Designing a minibinder against a mushroom Orf172 domain protein

The target is a bacteriophage T5 Orf172 DNA-binding domain-containing protein from the mushroom Marasmius oreades, and the sequence used may be just one domain of it.

Target sequence: MHNDLQDALQAKYDARKAQPASGSDKKGWIYVLEGEKFVKCGRTNKPERRIKEHRRRCKLDETQLREVYKVEIPWANRTESLLHIKLKMAGFHISKLECACMFGSGVVDLSADIQAMEGGVGHVERYICSRETVDEAIGKIKELIDEVRHE

Starting binder, 73 residues: MSLYEQMRAIVEEVKDKVENDPNLTFDYMYNKHDEIYEIYDQADKESKELAEKMEPLVRTFDFLFEDFKEKNL

The two are predicted to dock like this:
Amino acid sequence: MHNDLQDALQAKYDARKAQPASGSDKKGWIYVLEGEKFVKCGRTNKPERRIKEHRRRCKLDETQLREVYKVEIPWANRTESLLHIKLKMAGFHISKLECACMFGSGVVDLSADIQAMEGGVGHVERYICSRETVDEAIGKIKELIDEVRHE
Amino acid sequence: MSLYEQMRAIVEEVKDKVENDPNLTFDYMYNKHDEIYEIYDQADKESKELAEKMEPLVRTFDFLFEDFKEKNL
């Protein structure tokens, strides 16, 4: 019974990996941003602009939100979708709440306090809850990116 | 049309497709992602005020796209 979710995610990963990159897929970047109590991973065609956008949205400066990794990849859309599945298999929680007022909810479901903030429209963020796990998460995410981008 | 009106039209189209098109593809969604961010980049070059006005539309699109990926990966 346990691992049924892992088996399903592995099957989705294998199916997605078997698909070729679409005709509209193109070269892009995977990036990793570090906050005080969270990590964000995403895809962009313009990583320098993208971090400025995130800082503006979150009202954070360069010391509060830092780019700690990026890599250019030939099939950015395919790579991001594969990475998304790998992140889920690794247990990274994908939060649907907007960012700067939303702390460390990445590995737990929404609490009553966080639910009072629900109703945000925009995008899903990926976050980690504590400072001690942020460095560990960055290391794991870099390994997953490296694995996926060679597929 | 203005950059704002162009982006709003795309977001409304995507919202309708996500809600009503069971055959929606990753190709369509990634194409719309590129269109949205190209408009946003152009707006930011023109004025900070315009880019800030458009941020709610960009956030709405990001939500729709991430929700699509979550449901279809």

The site includes a strongly basic helical stretch of the target, carrying R49, R50, K52, R56 and R57 around the acidic E53. Another helical patch offers N77, E80, S81 and H84, with R43 on a strand and several loops completing the surface. The binder meets it mainly with its second and third helices.

All structures here are predicted, and every binding outcome is computed from them rather than measured. Each variant mutates the current lead, initially the starting binder, and is compared with it.

What does L73H do at the binder's tail? Result: computed binding is about unchanged. Leucine rests against target S81 and H84. Histidine keeps H84 and the backbone hydrogen bond to target K12, trading S81 for E125 as the binder settles differently. The trade appears even, and leucine stays.

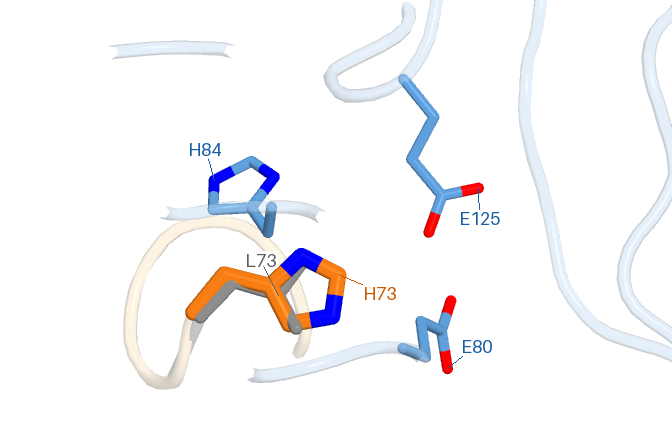
L73H near target E80, H84 and E125, with the old binder laid onto the new pose, the old side chain gray, the new one orange and target residues blue. The close-ups each come from a single predicted structure, whose polar contacts are dashed; the description keeps to bonds found in a majority of the models.

How does K48D fare in the third helix? Result: computed binding goes up. Lysine has no lasting contact with the target, whereas aspartate forms a salt bridge with target R56, and the binder repositions. Turning a positive charge negative beside this basic stretch plausibly explains the gain. This variant becomes the current lead.

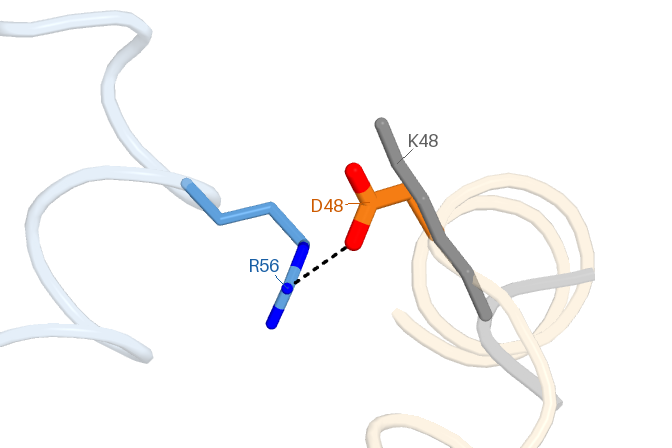
K48D beside target R56.

What about E55R+K69S, both in the third helix? Result: the variant comes out far behind in the prediction. Binder E55 had a salt bridge to target R57, while binder K69 paired with target E80 and E125 and touched H84. The new complex cannot be placed reliably, so its contacts are unknown. Losing both sets of charge pairs may be responsible, but neither mutation can be singled out.

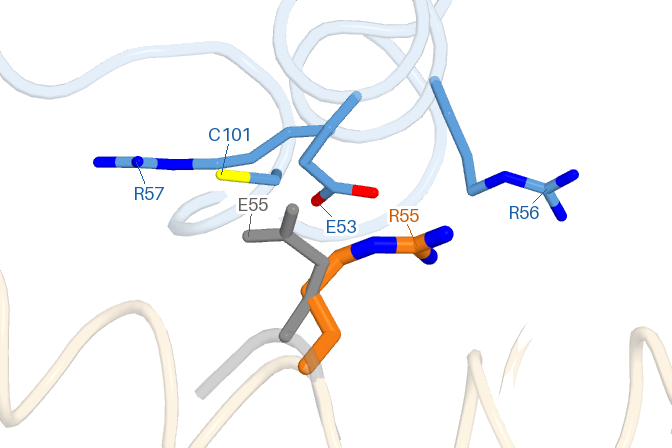
E55R with target E53, R56, R57 and C101.

How does E55M+F63H compare? Result: it comes out ahead in the prediction. Methionine gives up the salt bridge to target R57 but lies along E53, R56 and R57, whose long side chains offer carbon to rest on. At binder position 63, phenylalanine's contact with target K96 gives way to histidine's light touches on K96 and the loop around V124. Binder Y40 also gains a hydrogen bond to target R56. The credit cannot be divided, and both mutations are carried forward.

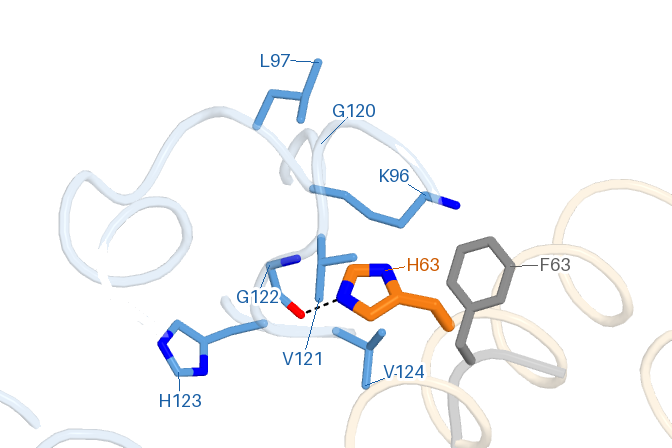
F63H among target K96, V121, H123 and V124.

Does E52D, which shortens an acid in the third helix, matter? Result: computed binding goes down. Glutamate lies against target R56 and forms salt bridges with it and target K59. Aspartate has the same charge but holds neither, probably because it is one carbon too short. Binder D44 also loses its bridge to target K52.

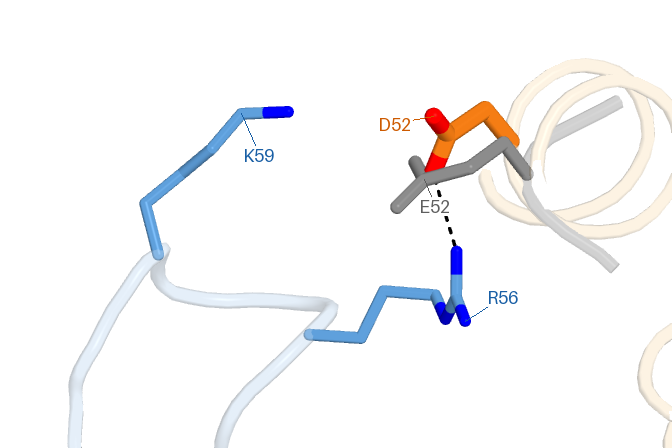
E52D with target R56 and K59.

What happens with D67L+E70R, late in the third helix? Result: computed binding drops sharply. The original acids form salt bridges with target K96 and K88, respectively. Leucine instead touches target M117 and E118, while arginine pairs with E118 but brings its positive charge near K96. The new contacts seem a poor exchange for two acid–lysine pairs, though the mutations are not tested separately.

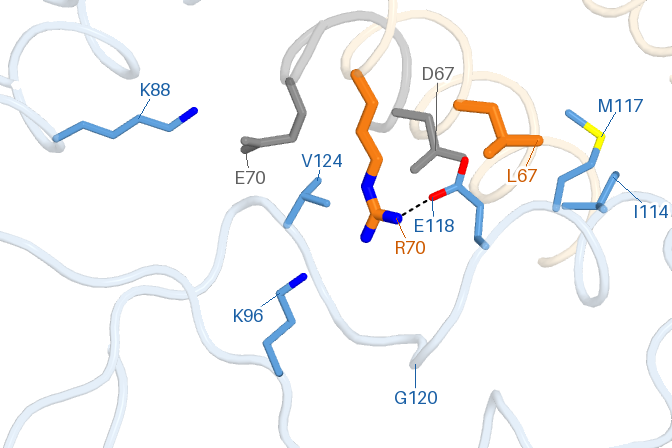
D67L+E70R with target K88, K96, M117 and E118.

Where does H33Q+R59E land? Result: behind the current lead in the prediction. Glutamine preserves the second helix's hydrogen bond to target R43. At binder position 59, arginine touched target R57 and S105, and glutamate now forms a salt bridge with R57. That looks attractive, but binder D62 loses its bridge to R57 and binder Y37 its hydrogen bond there. The new acid may simply compete for an occupied partner, although H33Q could also contribute.

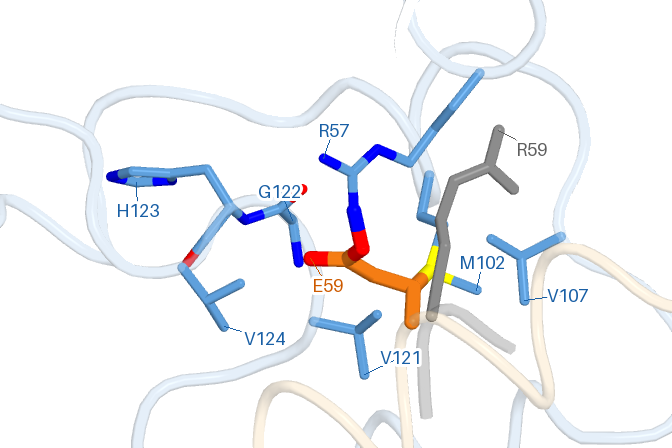
R59E with target R57, M102 and V121 through V124.

What does R8V+K15M do in the first helix? Result: computed binding falls. Binder R8 only grazes target I114 and Q115, and K15, like both replacements, makes no persistent contact. These local contacts explain little. The binder does move, however, losing interactions that include the bridge from its D44 to target K52, so the effect may be indirect.

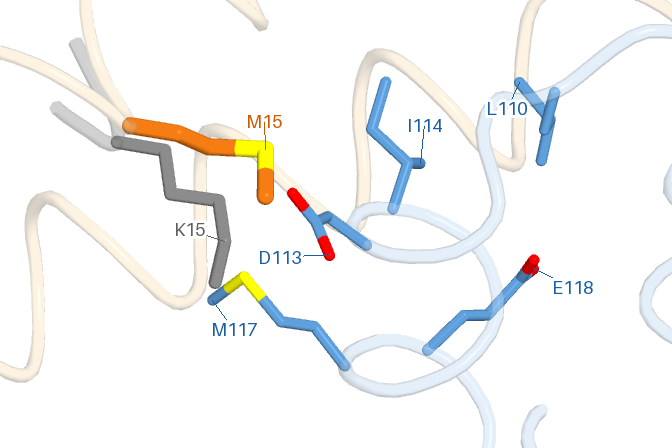
K15M near target L110, I114 and M117.

How about P56K in the third helix? Result: this variant trails the current lead in the prediction. Proline sits against V107 and V108 in a target loop, and lysine retains only V108. A compact, nonpolar ring probably suits those valines better than a flexible, charged chain. The bridge from binder D44 to target K52 disappears here too.

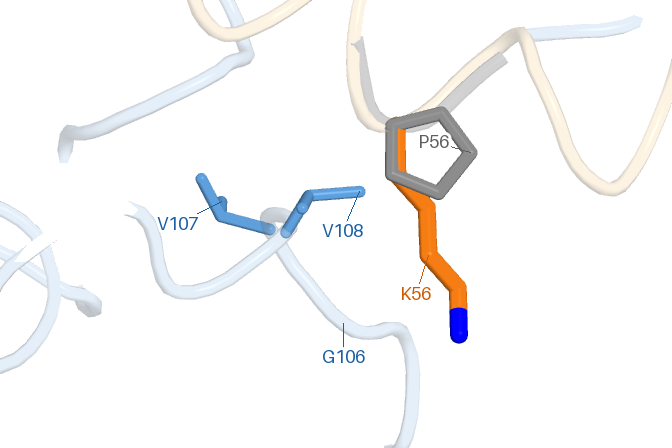
P56K beside target G106, V107 and V108.

What follows from Y30G in the second helix? Result: computed binding rises. Tyrosine touches target R43 and N77 and hydrogen-bonds to E80 and the N77 backbone. Glycine offers only a backbone hydrogen bond to R43, but binder F26 now settles against target N77, E80 and S81. Removing one ring apparently makes room for another, enough to outweigh some polar contacts lost elsewhere. Y30G joins the current lead.

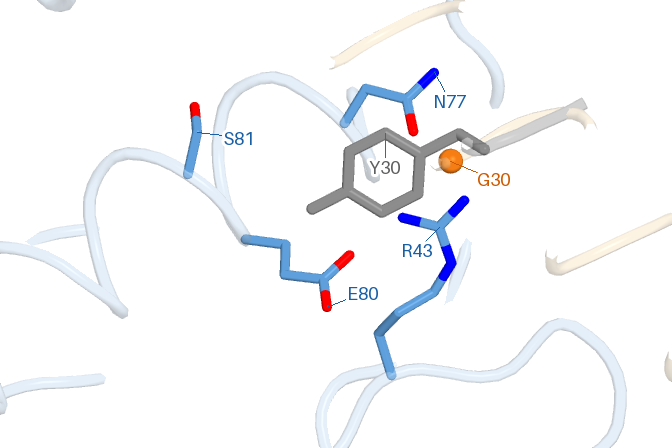
Y30G with target R43, N77, E80 and S81.

How does Y37L+M55S perform? Result: it comes out ahead in the prediction. In the second helix, leucine keeps tyrosine's contact with target R50 but drops the hydrogen bond to R57. Serine only brushes target E53 and R57, where methionine lay against R57. These thinner contacts do not explain the gain. It may arise farther along, where binder D27 gains a hydrogen bond to target N77 and contacts with S24 and D25. Both mutations are kept, with neither credited alone.

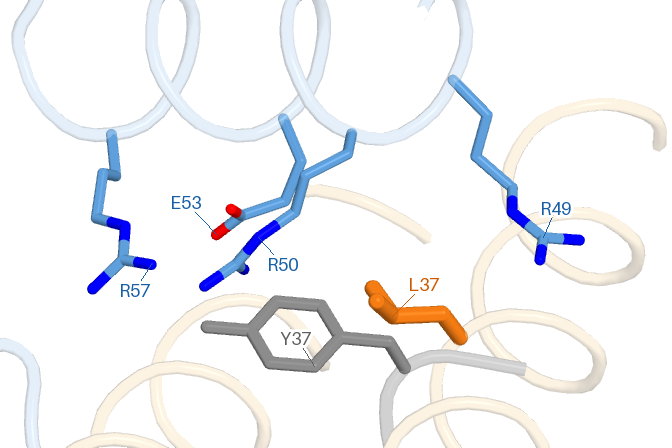
Y37L with target R49, R50, E53 and R57.

What does G30Y+V58I bring? Result: computed binding goes down. Isoleucine touches target E53 from the third helix, just as valine does. Tyrosine replaces glycine's backbone bond to target R43 with contacts to R43, N77 and E80, including a hydrogen bond to E80. Meanwhile, binder F26 loses its hold on target N77, E80 and S81.

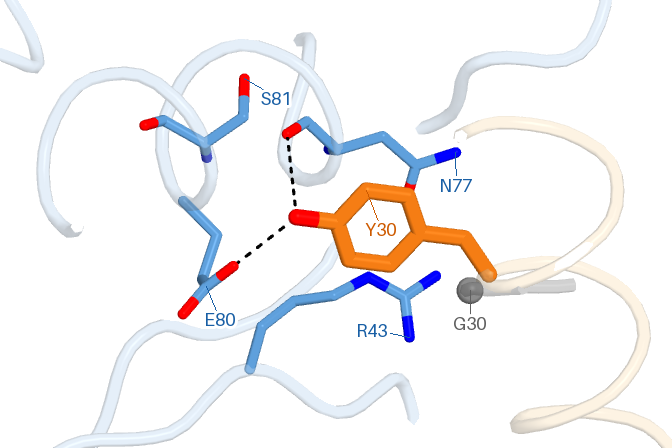
G30Y, from the double mutant, with target R43, N77, E80 and S81.

And G30Y by itself? Result: it also falls behind in the prediction. Tyrosine makes the same contacts, and binder F26 again leaves its patch, so V58I is not needed for a decline. The two rings appear to compete for target N77 and E80, with the model preferring phenylalanine there.

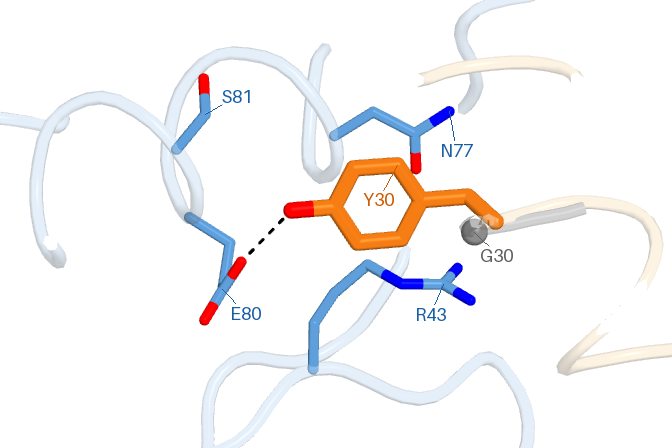
G30Y alone with target R43, N77, E80 and S81.

What is the effect of N31K, next door in the second helix? Result: a large fall in computed binding. Asparagine hydrogen-bonds to target N77 and the S24 backbone while touching K26. Lysine sustains none of this. A short amide can both donate and accept hydrogen bonds, whereas lysine only donates and may be repelled by target K26.

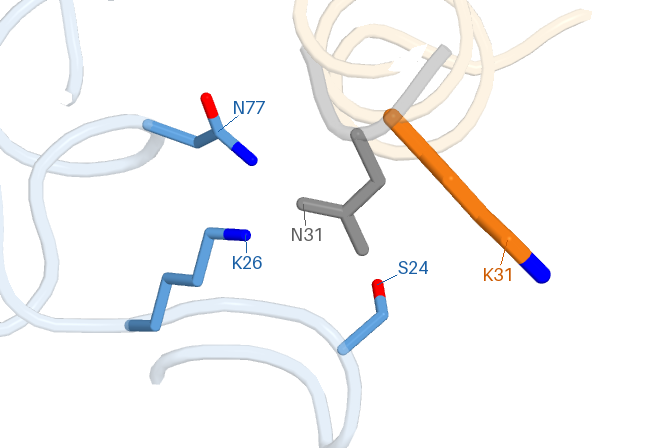
N31K with target S24, K26 and N77.

Does E13D in the first helix change anything? Result: the prediction is essentially level. Neither acid engages the target, and the charge is conserved. A few contacts come and go elsewhere with no evident net effect, and the current lead stands.

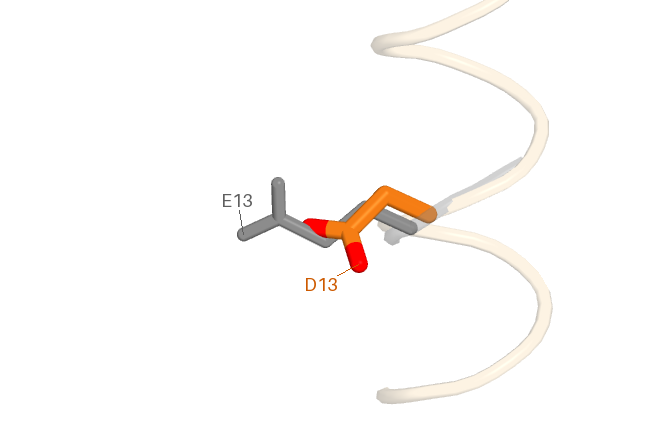
E13D, with no target residue close enough to be drawn.

How does the second helix take Y40W+D41E? Result: the variant ends up far behind in the prediction. Tryptophan touches target E53 and R56 but lacks tyrosine's hydrogen bond to R56. Glutamate keeps aspartate's bridge to target R49 and adds one to K46. Farther away, hydrogen bonds from binder D27 to target N77 and binder H33 to target R43 vanish. The two larger side chains may disturb how the helix sits, though their effects cannot be separated.

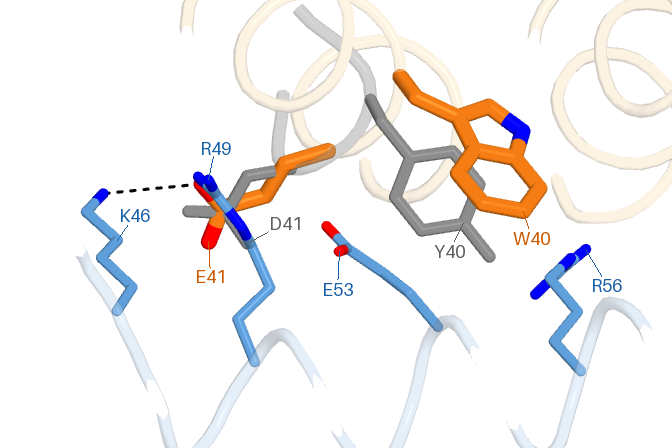
Y40W+D41E with target K46, R49, E53 and R56.

What about R59K in the third helix? Result: computed binding holds about steady. Arginine touches target G106 and hydrogen-bonds to the G122 backbone, despite lying near the similarly charged R57. Lysine just rests against R57. Those loop contacts therefore seem dispensable, though arginine stays in the current lead.

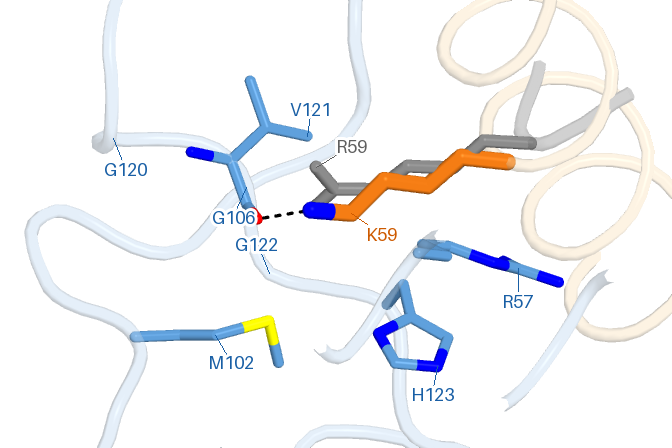
R59K with target R57, G106 and G122.

How does F65W+L73M turn out? Result: computed binding declines. In the third helix, tryptophan presses against target E80, which phenylalanine only skims along with R43. At the tail, methionine keeps target K12 and H84 and swaps S81 for I85 and K88. Binder F26 loses target N77 and E80, hinting again at crowding on that patch, but either mutation could be responsible.

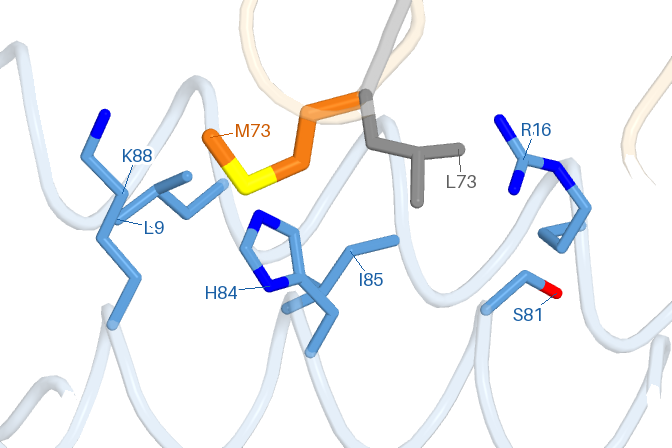
L73M with target S81, H84, I85 and K88.

What does D44N do in the second helix? Result: computed binding goes down steeply. Aspartate forms salt bridges with target K52 and R56, while asparagine manages only a hydrogen bond to R56. Binder Y40 and E52 lose their contacts with target R56 as well. Since the two side chains are nearly the same size, the negative charge is probably what holds this cluster together.

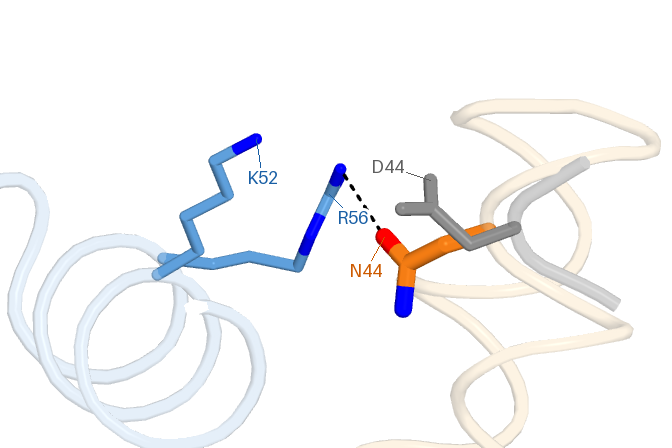
D44N with target K52 and R56.

The best design overall is the lead produced by Y37L+M55S. Relative to the start it carries Y30G, Y37L, K48D, E55S and F63H, and it comes out far ahead in the prediction, with a confidently modelled interface.

Final sequence: MSLYEQMRAIVEEVKDKVENDPNLTFDYMGNKHDEILEIYDQADKESDELAEKMSPLVRTFDHLFEDFKEKNL

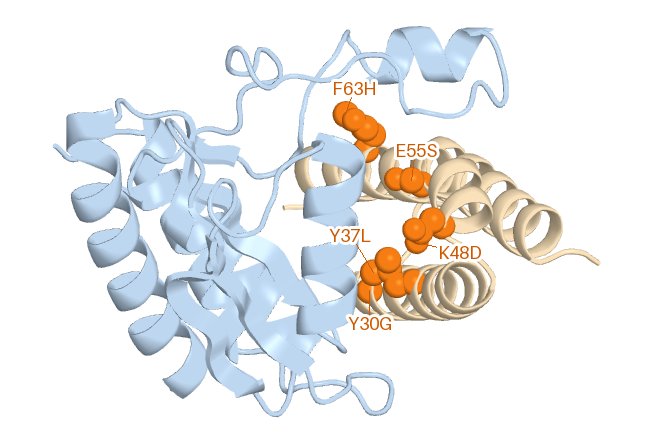
The final complex, with the target pale blue, the binder pale orange and the side chains that differ from the start shown as orange spheres.

The predictions favor acids that can reach the target's basic stretch. Binder D44 needs its charge for target K52 and R56, D48 adds another bridge to R56, and position 52 prefers the length of glutamate. Binder E38, D41 and D62 serve target K46, R49, R50 and R57. Binder Y40 hydrogen-bonds to target R56, and binder K69 pairs with the acidic target E80 and E125.

Around target N77, the predictions favor glycine at binder position 30, leaving room for F26, and the small amide of N31. Proline at binder position 56 suits the target's valine loop, while positions 13, 59 and 73 each tolerate at least one substitution.

They disfavor neutralizing binder D44, shortening E52, placing lysine at 31 or 56, and putting tyrosine at 30. Paired changes also argue against enlarging 40 and 41 together or removing both acids at 67 and 70. In these models, an added contact is worth little if it displaces a neighbor that already fits.